Fitting a minibinder to a BrnT family toxin

How do you cover an oily patch of protein when charged side chains lie all around it? Nonpolar groups gain from being buried together, but a charge pulled out of water is costly unless it finds a partner. That was the problem posed by our target, a BrnT family toxin, where phenylalanine, isoleucine and valine sat among lysines, arginines and acidic residues. We began with a minibinder of 88 residues.

Target sequence: MEFEWNLEKARKNFNKHKVSFQEAATVFNDPLSLTFPDPDHSIGESRYIIIGISSLGQVLVIAHTERRTNIRIISARKATPKERRFYEQETE

Starting binder sequence: LSLFLEGLSPEDSRILADASMDFIKNGGDPRDLIAKVQAIRESAGLGPEDFSFGIDVEAEKLSEDDDDMSRTSMYLYAYMVLMAYARQ

This is the structural model for those sequences.
Amino acid sequence: MEFEWNLEKARKNFNKHKVSFQEAATVFNDPLSLTFPDPDHSIGESRYIIIGISSLGQVLVIAHTERRTNIRIISARKATPKERRFYEQETE
Amino acid sequence: LSLFLEGLSPEDSRILADASMDFIKNGGDPRDLIAKVQAIRESAGLGPEDFSFGIDVEAEKLSEDDDDMSRTSMYLYAYMVLMAYARQ
């Protein structure tokens, strides 16, 4: 599993949400993460939303696409308290 | 315990789930879904201070400066409503 991202988007995302894409990538190792299709019908890429726990113990919400064997991270933020409680309830 | 449907009648929960499904299937302006949520809250007698039934998207998730995450947040909200409704 390989990750890629636009460096400028990663920098903007960190400035806005205080979550690095390096940390976001670790969410994909969470076996209890929940993944939902993003209905964005952009041509050529499947978009997804994942909520899961990072290696630092933070529940994150991540927008990403998948191309062949690569995951491209688009944006990431910390889950809100209600989203975190939802994740905890669904993974119990 | 579903935090996203707490305080709603079964009929209002169904209306919200239907609106969430429509938003997922057809897309559109996130503000239309927010307006529907607010209308359901008002008809249920919930005031602004009773904004506890799982619609934090307006205050925490919508960012005027981050269109990708705003859309992501609204879709995640809609999926969570649908999952909560399915558990009732």

All the structures and binding effects here were computed, and experiments might show otherwise.

The starting binder laid its third helix across the site, while L3 and F4, in a loop near its amino terminus, reached the target's R85 and F86. Each variant made a single replacement in the binder and was compared with the running best, which at first was the starting design.

Let us begin with R71K, in the third helix, where the arginine only grazed the target's D38. On this prediction, R71K would make binding little different. The lysine formed a salt bridge with the target's D40, so either positive side chain presumably suited this acidic loop. The starting design remained the running best.

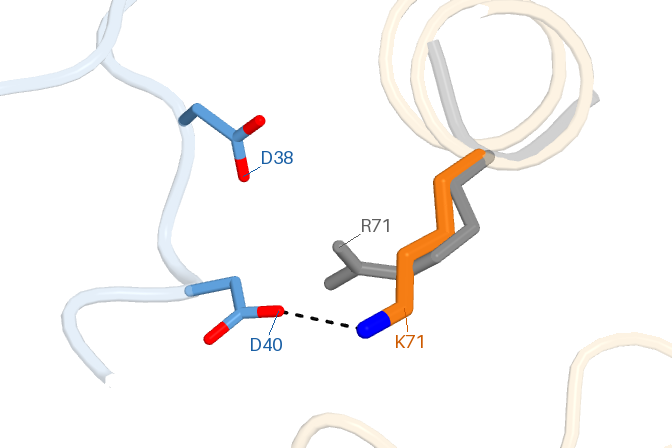
R71K is shown beside the target's D38 and D40, with the old side chain gray, the new one orange and target residues blue. Only one of the repeated predictions is pictured each time, with dashes for its possible hydrogen bonds; the text counts only contacts that most of the models share.

Nearby was M69R. The binder's methionine lay against S75, A76 and R77 on a target strand. Per the model, binding after M69R moved downward relative to the running best. The arginine rested against the target's H17 and R77, and the binder shifted, gaining some contacts but losing those with the target's A63, I74 and R85. Putting a positive charge beside another arginine may have been the cost, and methionine stayed.

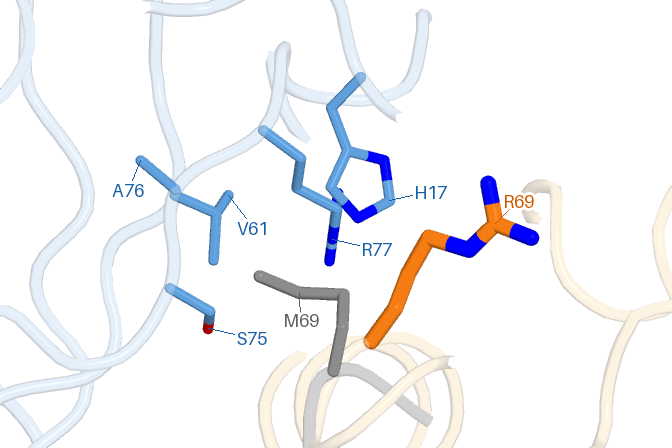
M69R is shown with the target's H17, V61, S75, A76 and R77.

D68E lengthened an acidic side chain on the same helix, one that formed salt bridges with the target's K9 and R47 and touched its I74. The change seemed to do almost nothing to predicted binding and was set aside. Glutamate kept the same partners, which suggested room for an extra methylene group.

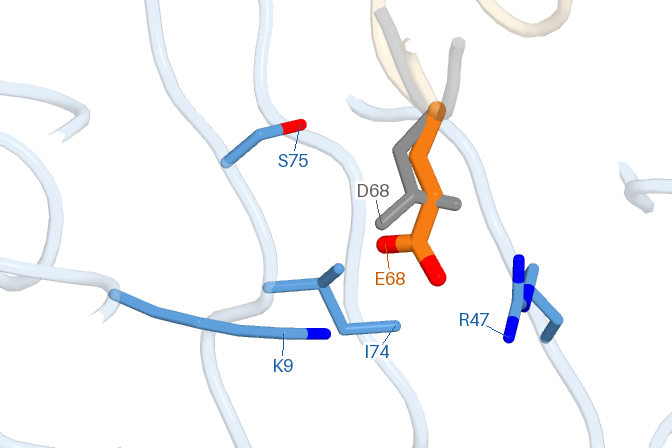
D68E is shown with the target's K9, R47, I74 and S75.

Farther along the helix, M80V replaced a methionine that nestled against E83 and F86 on a target helix. Following M80V, the binder was predicted to hold the target far less tightly. The model could not place it reliably, so there were no new contacts to read. Valine is short, branched and less comfortable in a helix, and it probably could not fill the space methionine had occupied.

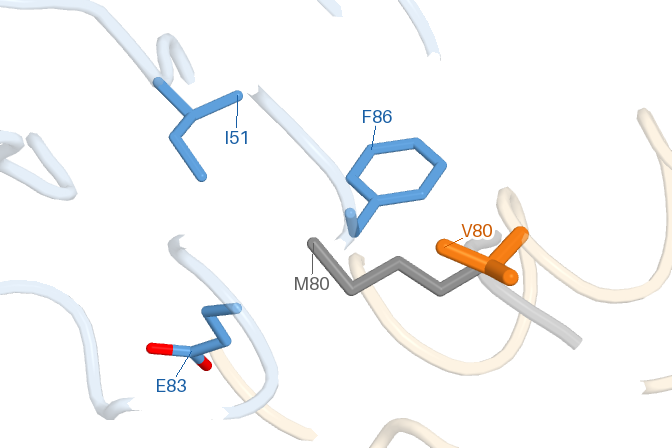
M80V is shown with the target's I51, E83 and F86.

M80N exchanged that same methionine, beside the target's E83 and F86, for a small amide. With M80N, the model suggested, the binder might well bind far less avidly. Again no trustworthy arrangement emerged. Asparagine is both shorter and more polar, likely a poor substitute against an aromatic ring. Neither replacement was kept.

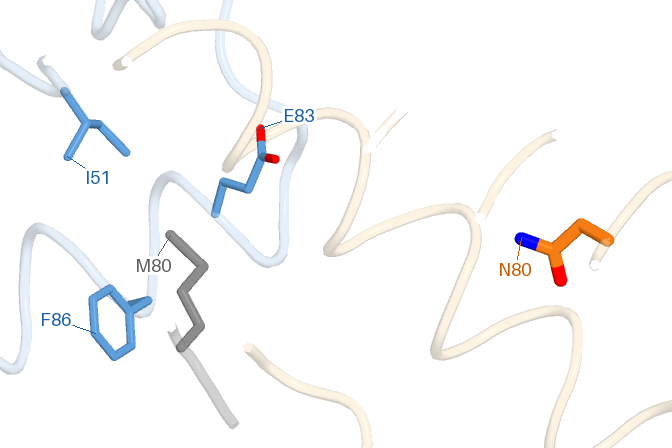
M80N, laid onto the earlier design's pose, is shown with the target's I51, E83 and F86.

One turn back, L76F put a ring in place of a leucine lodged among the target's F36, V61 and E83. On this prediction, L76F would make binding much weaker, so leucine stayed. The geometry of the complex was uncertain. Since both side chains are hydrophobic, the likely trouble was shape, with a broad, rigid ring crowding a space that fitted leucine.

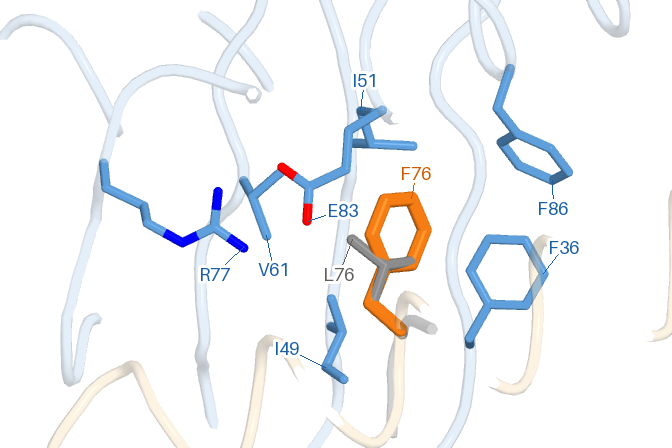
L76F is shown among the target's F36, I49, I51, V61, R77, E83 and F86.

M80R offered a long, charged side chain where the binder's methionine met the target's E83 and F86. Per the model, binding moved sharply downward, and the variant was dropped. You might have pictured a salt bridge to that glutamate, but no dependable complex was predicted. Together with valine and asparagine, this suggested that the position needed length and nonpolar character at once.

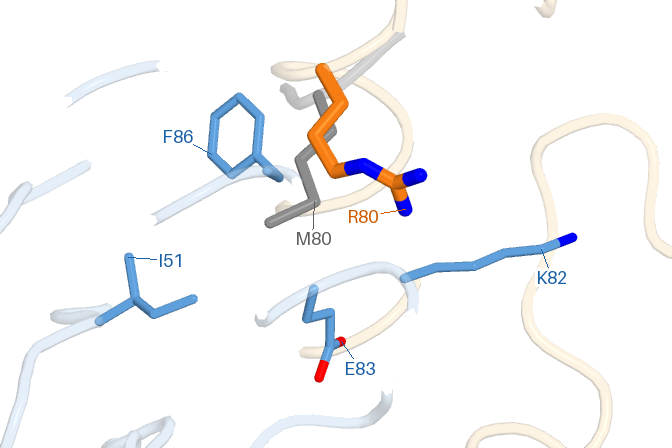
M80R is shown with the target's I51, K82, E83 and F86.

A84E sat toward the end of the third helix, where alanine had no lasting contact with the target. The change seemed to help predicted binding, and this variant became the running best. The glutamate only brushed the target's F86, while the binder's L3 gained a backbone hydrogen bond to the target's K82. The benefit may have come indirectly, through better seating of that binder loop.

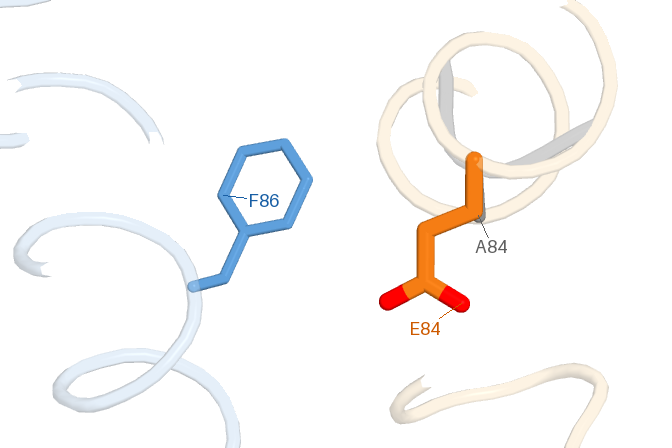
A84E is shown with the target's F86.

S52T added a methyl group to a serine in a binder loop, which leaned on the target's K82. Following S52T, the binder was expected to bind far less tightly than the running best. Threonine made no persistent contact, and the binder shifted. Its L62 reached the target's R77, but its L3 lost hold of the target's K82, R85 and F86. Perhaps the branched side chain disturbed the loop enough to unseat this side of the interface. Serine stayed.

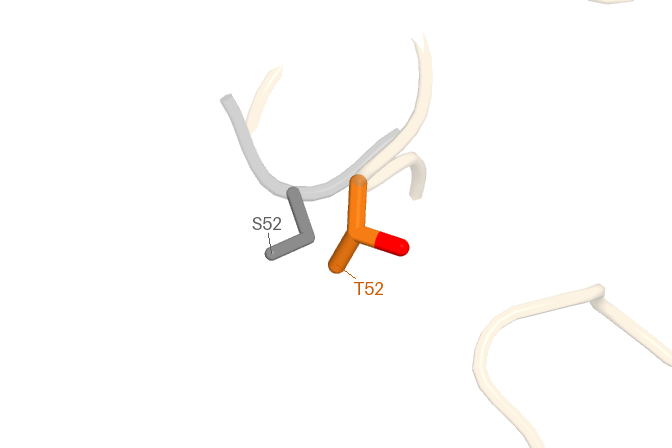
S52T is shown with the old binder laid onto the new pose and no target residue near enough to draw.

Back in the third helix, S73E replaced a serine that was hydrogen bonded to the target's R77. With S73E, the binder might well bind much less avidly, according to the model, and the variant was set aside. Its position on the target could not be settled. Opposite charges looked attractive on paper, but glutamate may have been too large here, and the target's nearby E83 could have repelled it.

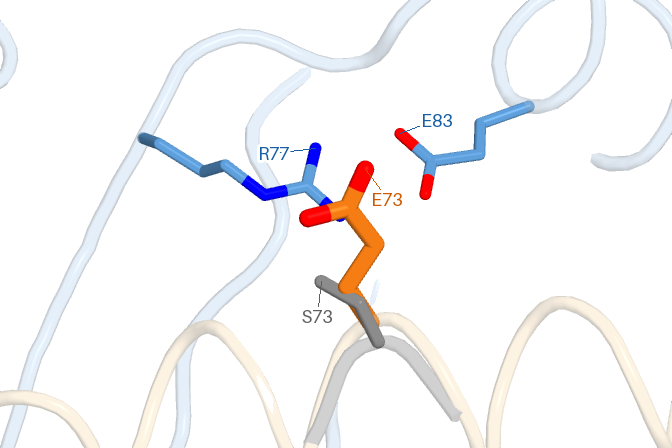
S73E is shown with the target's R77 and E83.

G47P changed a binder loop glycine that made no regular contact with the target. On this prediction, G47P would make binding stronger, and it joined A84E in the running best. Proline also stayed clear of the target, yet the binder's E49 gained a salt bridge to the target's K82, and the binder's F53 settled against the target's R77. Less favorably, the binder's R41 approached the like charge of that lysine, and the binder's D68 left the target's I74. Proline restricts the backbone, so it may have held the loop in a shape that was useful on balance.

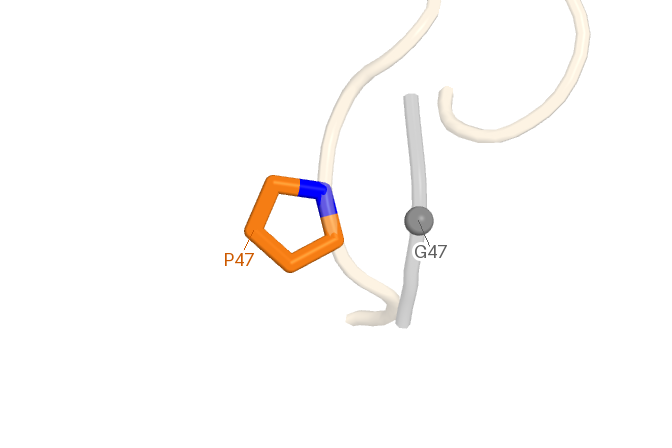
G47P is shown with no target residue near enough to draw.

I55V trimmed a binder loop isoleucine that touched the target's H17. Per the model, binding moved neither clearly up nor down, and isoleucine stayed. Valine touched both K16 and H17 of the target, so the missing methyl group was apparently dispensable.

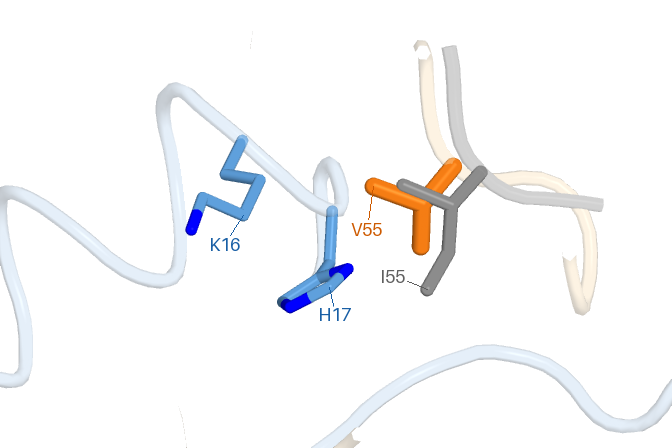
I55V is shown with the target's K16 and H17.

S70L replaced a serine of the third helix that had no consistent partner on the target. The change seemed to help in the prediction, and it was carried forward with A84E+G47P. Leucine found no target partner either, although the binder's D65 gained a salt bridge with the target's K9. Leucine favors helices more than serine does and may have steadied this one, but the contacts alone did not establish the reason.

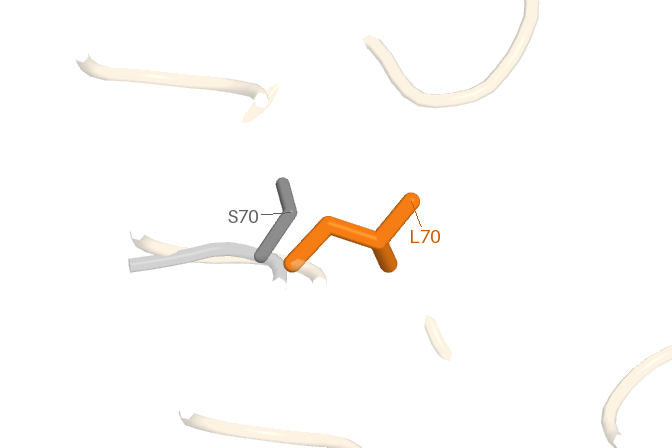
S70L is shown with no target residue close enough to include.

At the far end of that helix, R87H replaced an arginine that formed a salt bridge with the target's E90. Following R87H, the binder was predicted to bind about as tightly as the running best, which stood. Histidine scarcely reached that glutamate, and the binder's E84 lost touch with the target's F86. The bridge probably contributed little, as is common for charge pairs exposed to water.

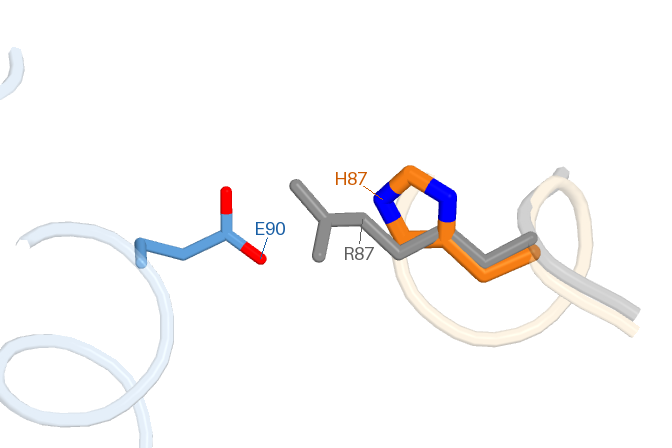
R87H is shown with the target's E90.

D68Y put an aromatic ring where the binder's aspartate now paired with the target's R47. With D68Y, the modelled binder might well bind much as before, so aspartate stayed. Tyrosine lay against the target's A63 and I74, while the salt bridge disappeared, along with a hydrogen bond from the binder's T72 to the same arginine. New nonpolar contact may have offset the lost polar interactions.

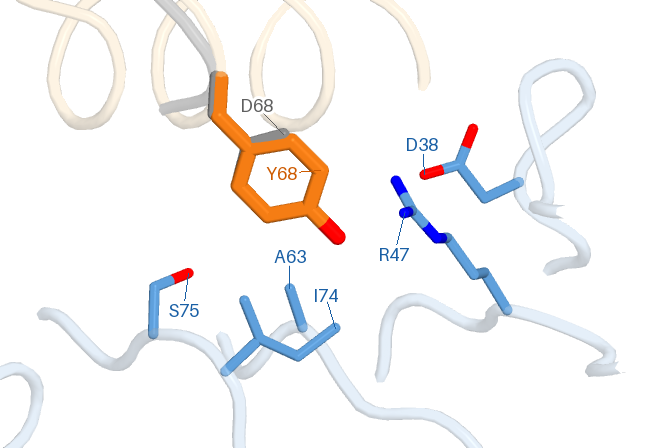
D68Y is shown with the target's D38, R47, A63, I74 and S75.

M83F changed a methionine of the third helix that touched the target's F36 and F86. On this prediction, M83F would leave binding about the same, and it was not adopted. The ring met the target's F86 and E90 but not its F36, and the binder's E84 parted from the target's F86. This position seemed able to accept either large hydrophobic side chain.

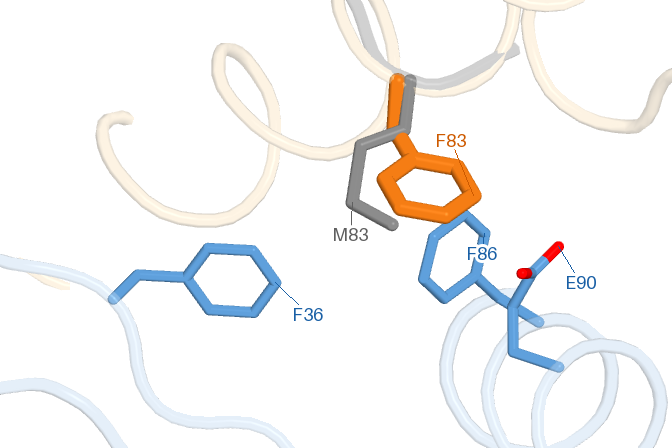
M83F is shown with the target's F36, F86 and E90.

Near the beginning of the helix, D65S removed the binder's acidic partner for the target's K9. Per the model, binding moved neither up nor down to any clear degree, and aspartate stayed. Serine had no stable contact with the target. That made the salt bridge an unlikely explanation, on its own, for the earlier gain with S70L.

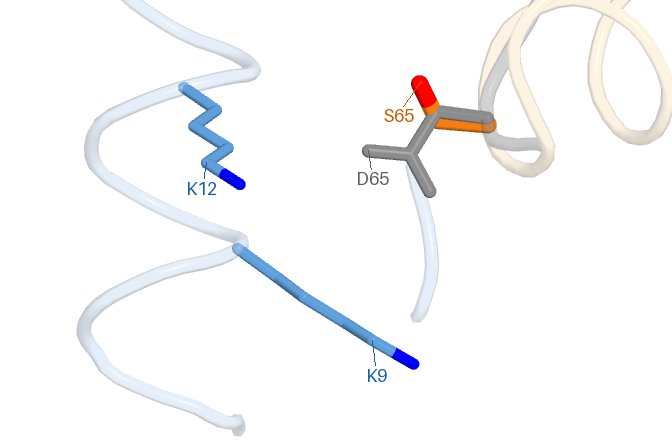
D65S is shown with the target's K9 and K12.

In the binder's amino-terminal loop, F4Y added a hydroxyl to a ring resting against the target's K82 and F86. The change seemed to do little to computed binding, so phenylalanine stayed. Tyrosine kept both neighbors, suggesting that the shared ring supplied the useful contact.

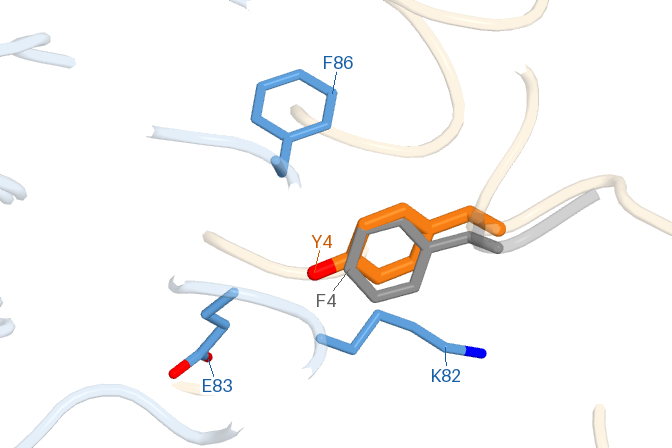
F4Y is shown with the target's K82, E83 and F86.

S73Y put a bulky ring in place of the helical serine that was hydrogen bonded to the target's R77. Following S73Y, the binder was predicted to bind less tightly, and serine stayed. Tyrosine pressed against the target's V61 and R77 and hydrogen bonded to its S75, while the binder's T72 gained a hydrogen bond to the target's D38. However, the binder's M69 lost the target's H17 and R77, and the binder's D65 lost the target's K9. As with glutamate, size was a plausible problem, here at the expense of neighboring contacts.

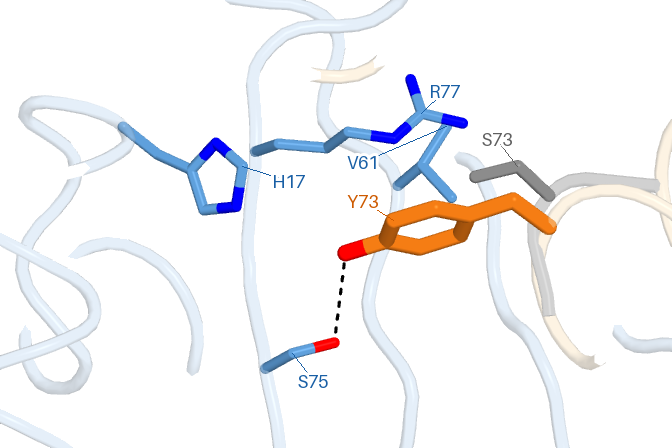
S73Y is shown with the target's H17, V61, S75 and R77.

The best design overall therefore carried G47P+S70L+A84E. Its predicted binding was far better than that of the start, and its interface was modelled with confidence.

Final binder sequence: LSLFLEGLSPEDSRILADASMDFIKNGGDPRDLIAKVQAIRESAGLPPEDFSFGIDVEAEKLSEDDDDMLRTSMYLYAYMVLMEYARQ

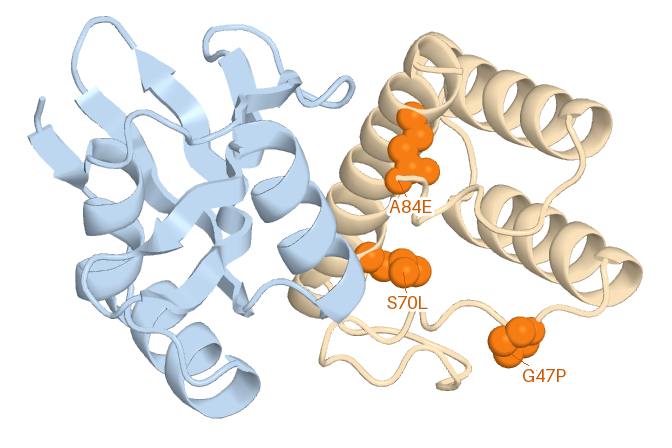
The whole final complex is shown with the target pale blue, the binder pale orange and the side chains that differ from the start as orange spheres.

So what did this target want from a binder? The predictions favored a helix with closely fitted nonpolar side chains at its center. The binder's L76 sat among the target's F36, I49, V61 and E83, and the long, uncharged M80 lay against the target's E83 and F86. Beside the target's R77, they favored methionine at binder position 69 and a small, hydrogen-bonding serine at 73. The binder's T72, Y75 and Y79 extended this face, though they were never varied.

Around that center there was more freedom. Binder position 68 accepted either acid or tyrosine, 83 accepted methionine or phenylalanine, and 4 accepted phenylalanine or tyrosine, while the salt bridges from 65 and 87 could each be given up with little predicted effect. The gains came from proline at loop position 47, leucine at 70 and glutamate at 84, all places that began with no firm target contact. The predictions argued against rings at binder positions 73 and 76, the charged side chains tried at 69, 73 and 80, short ones at 80, and threonine at 52. They favored preserving the fit at the center and adjusting the structure around it.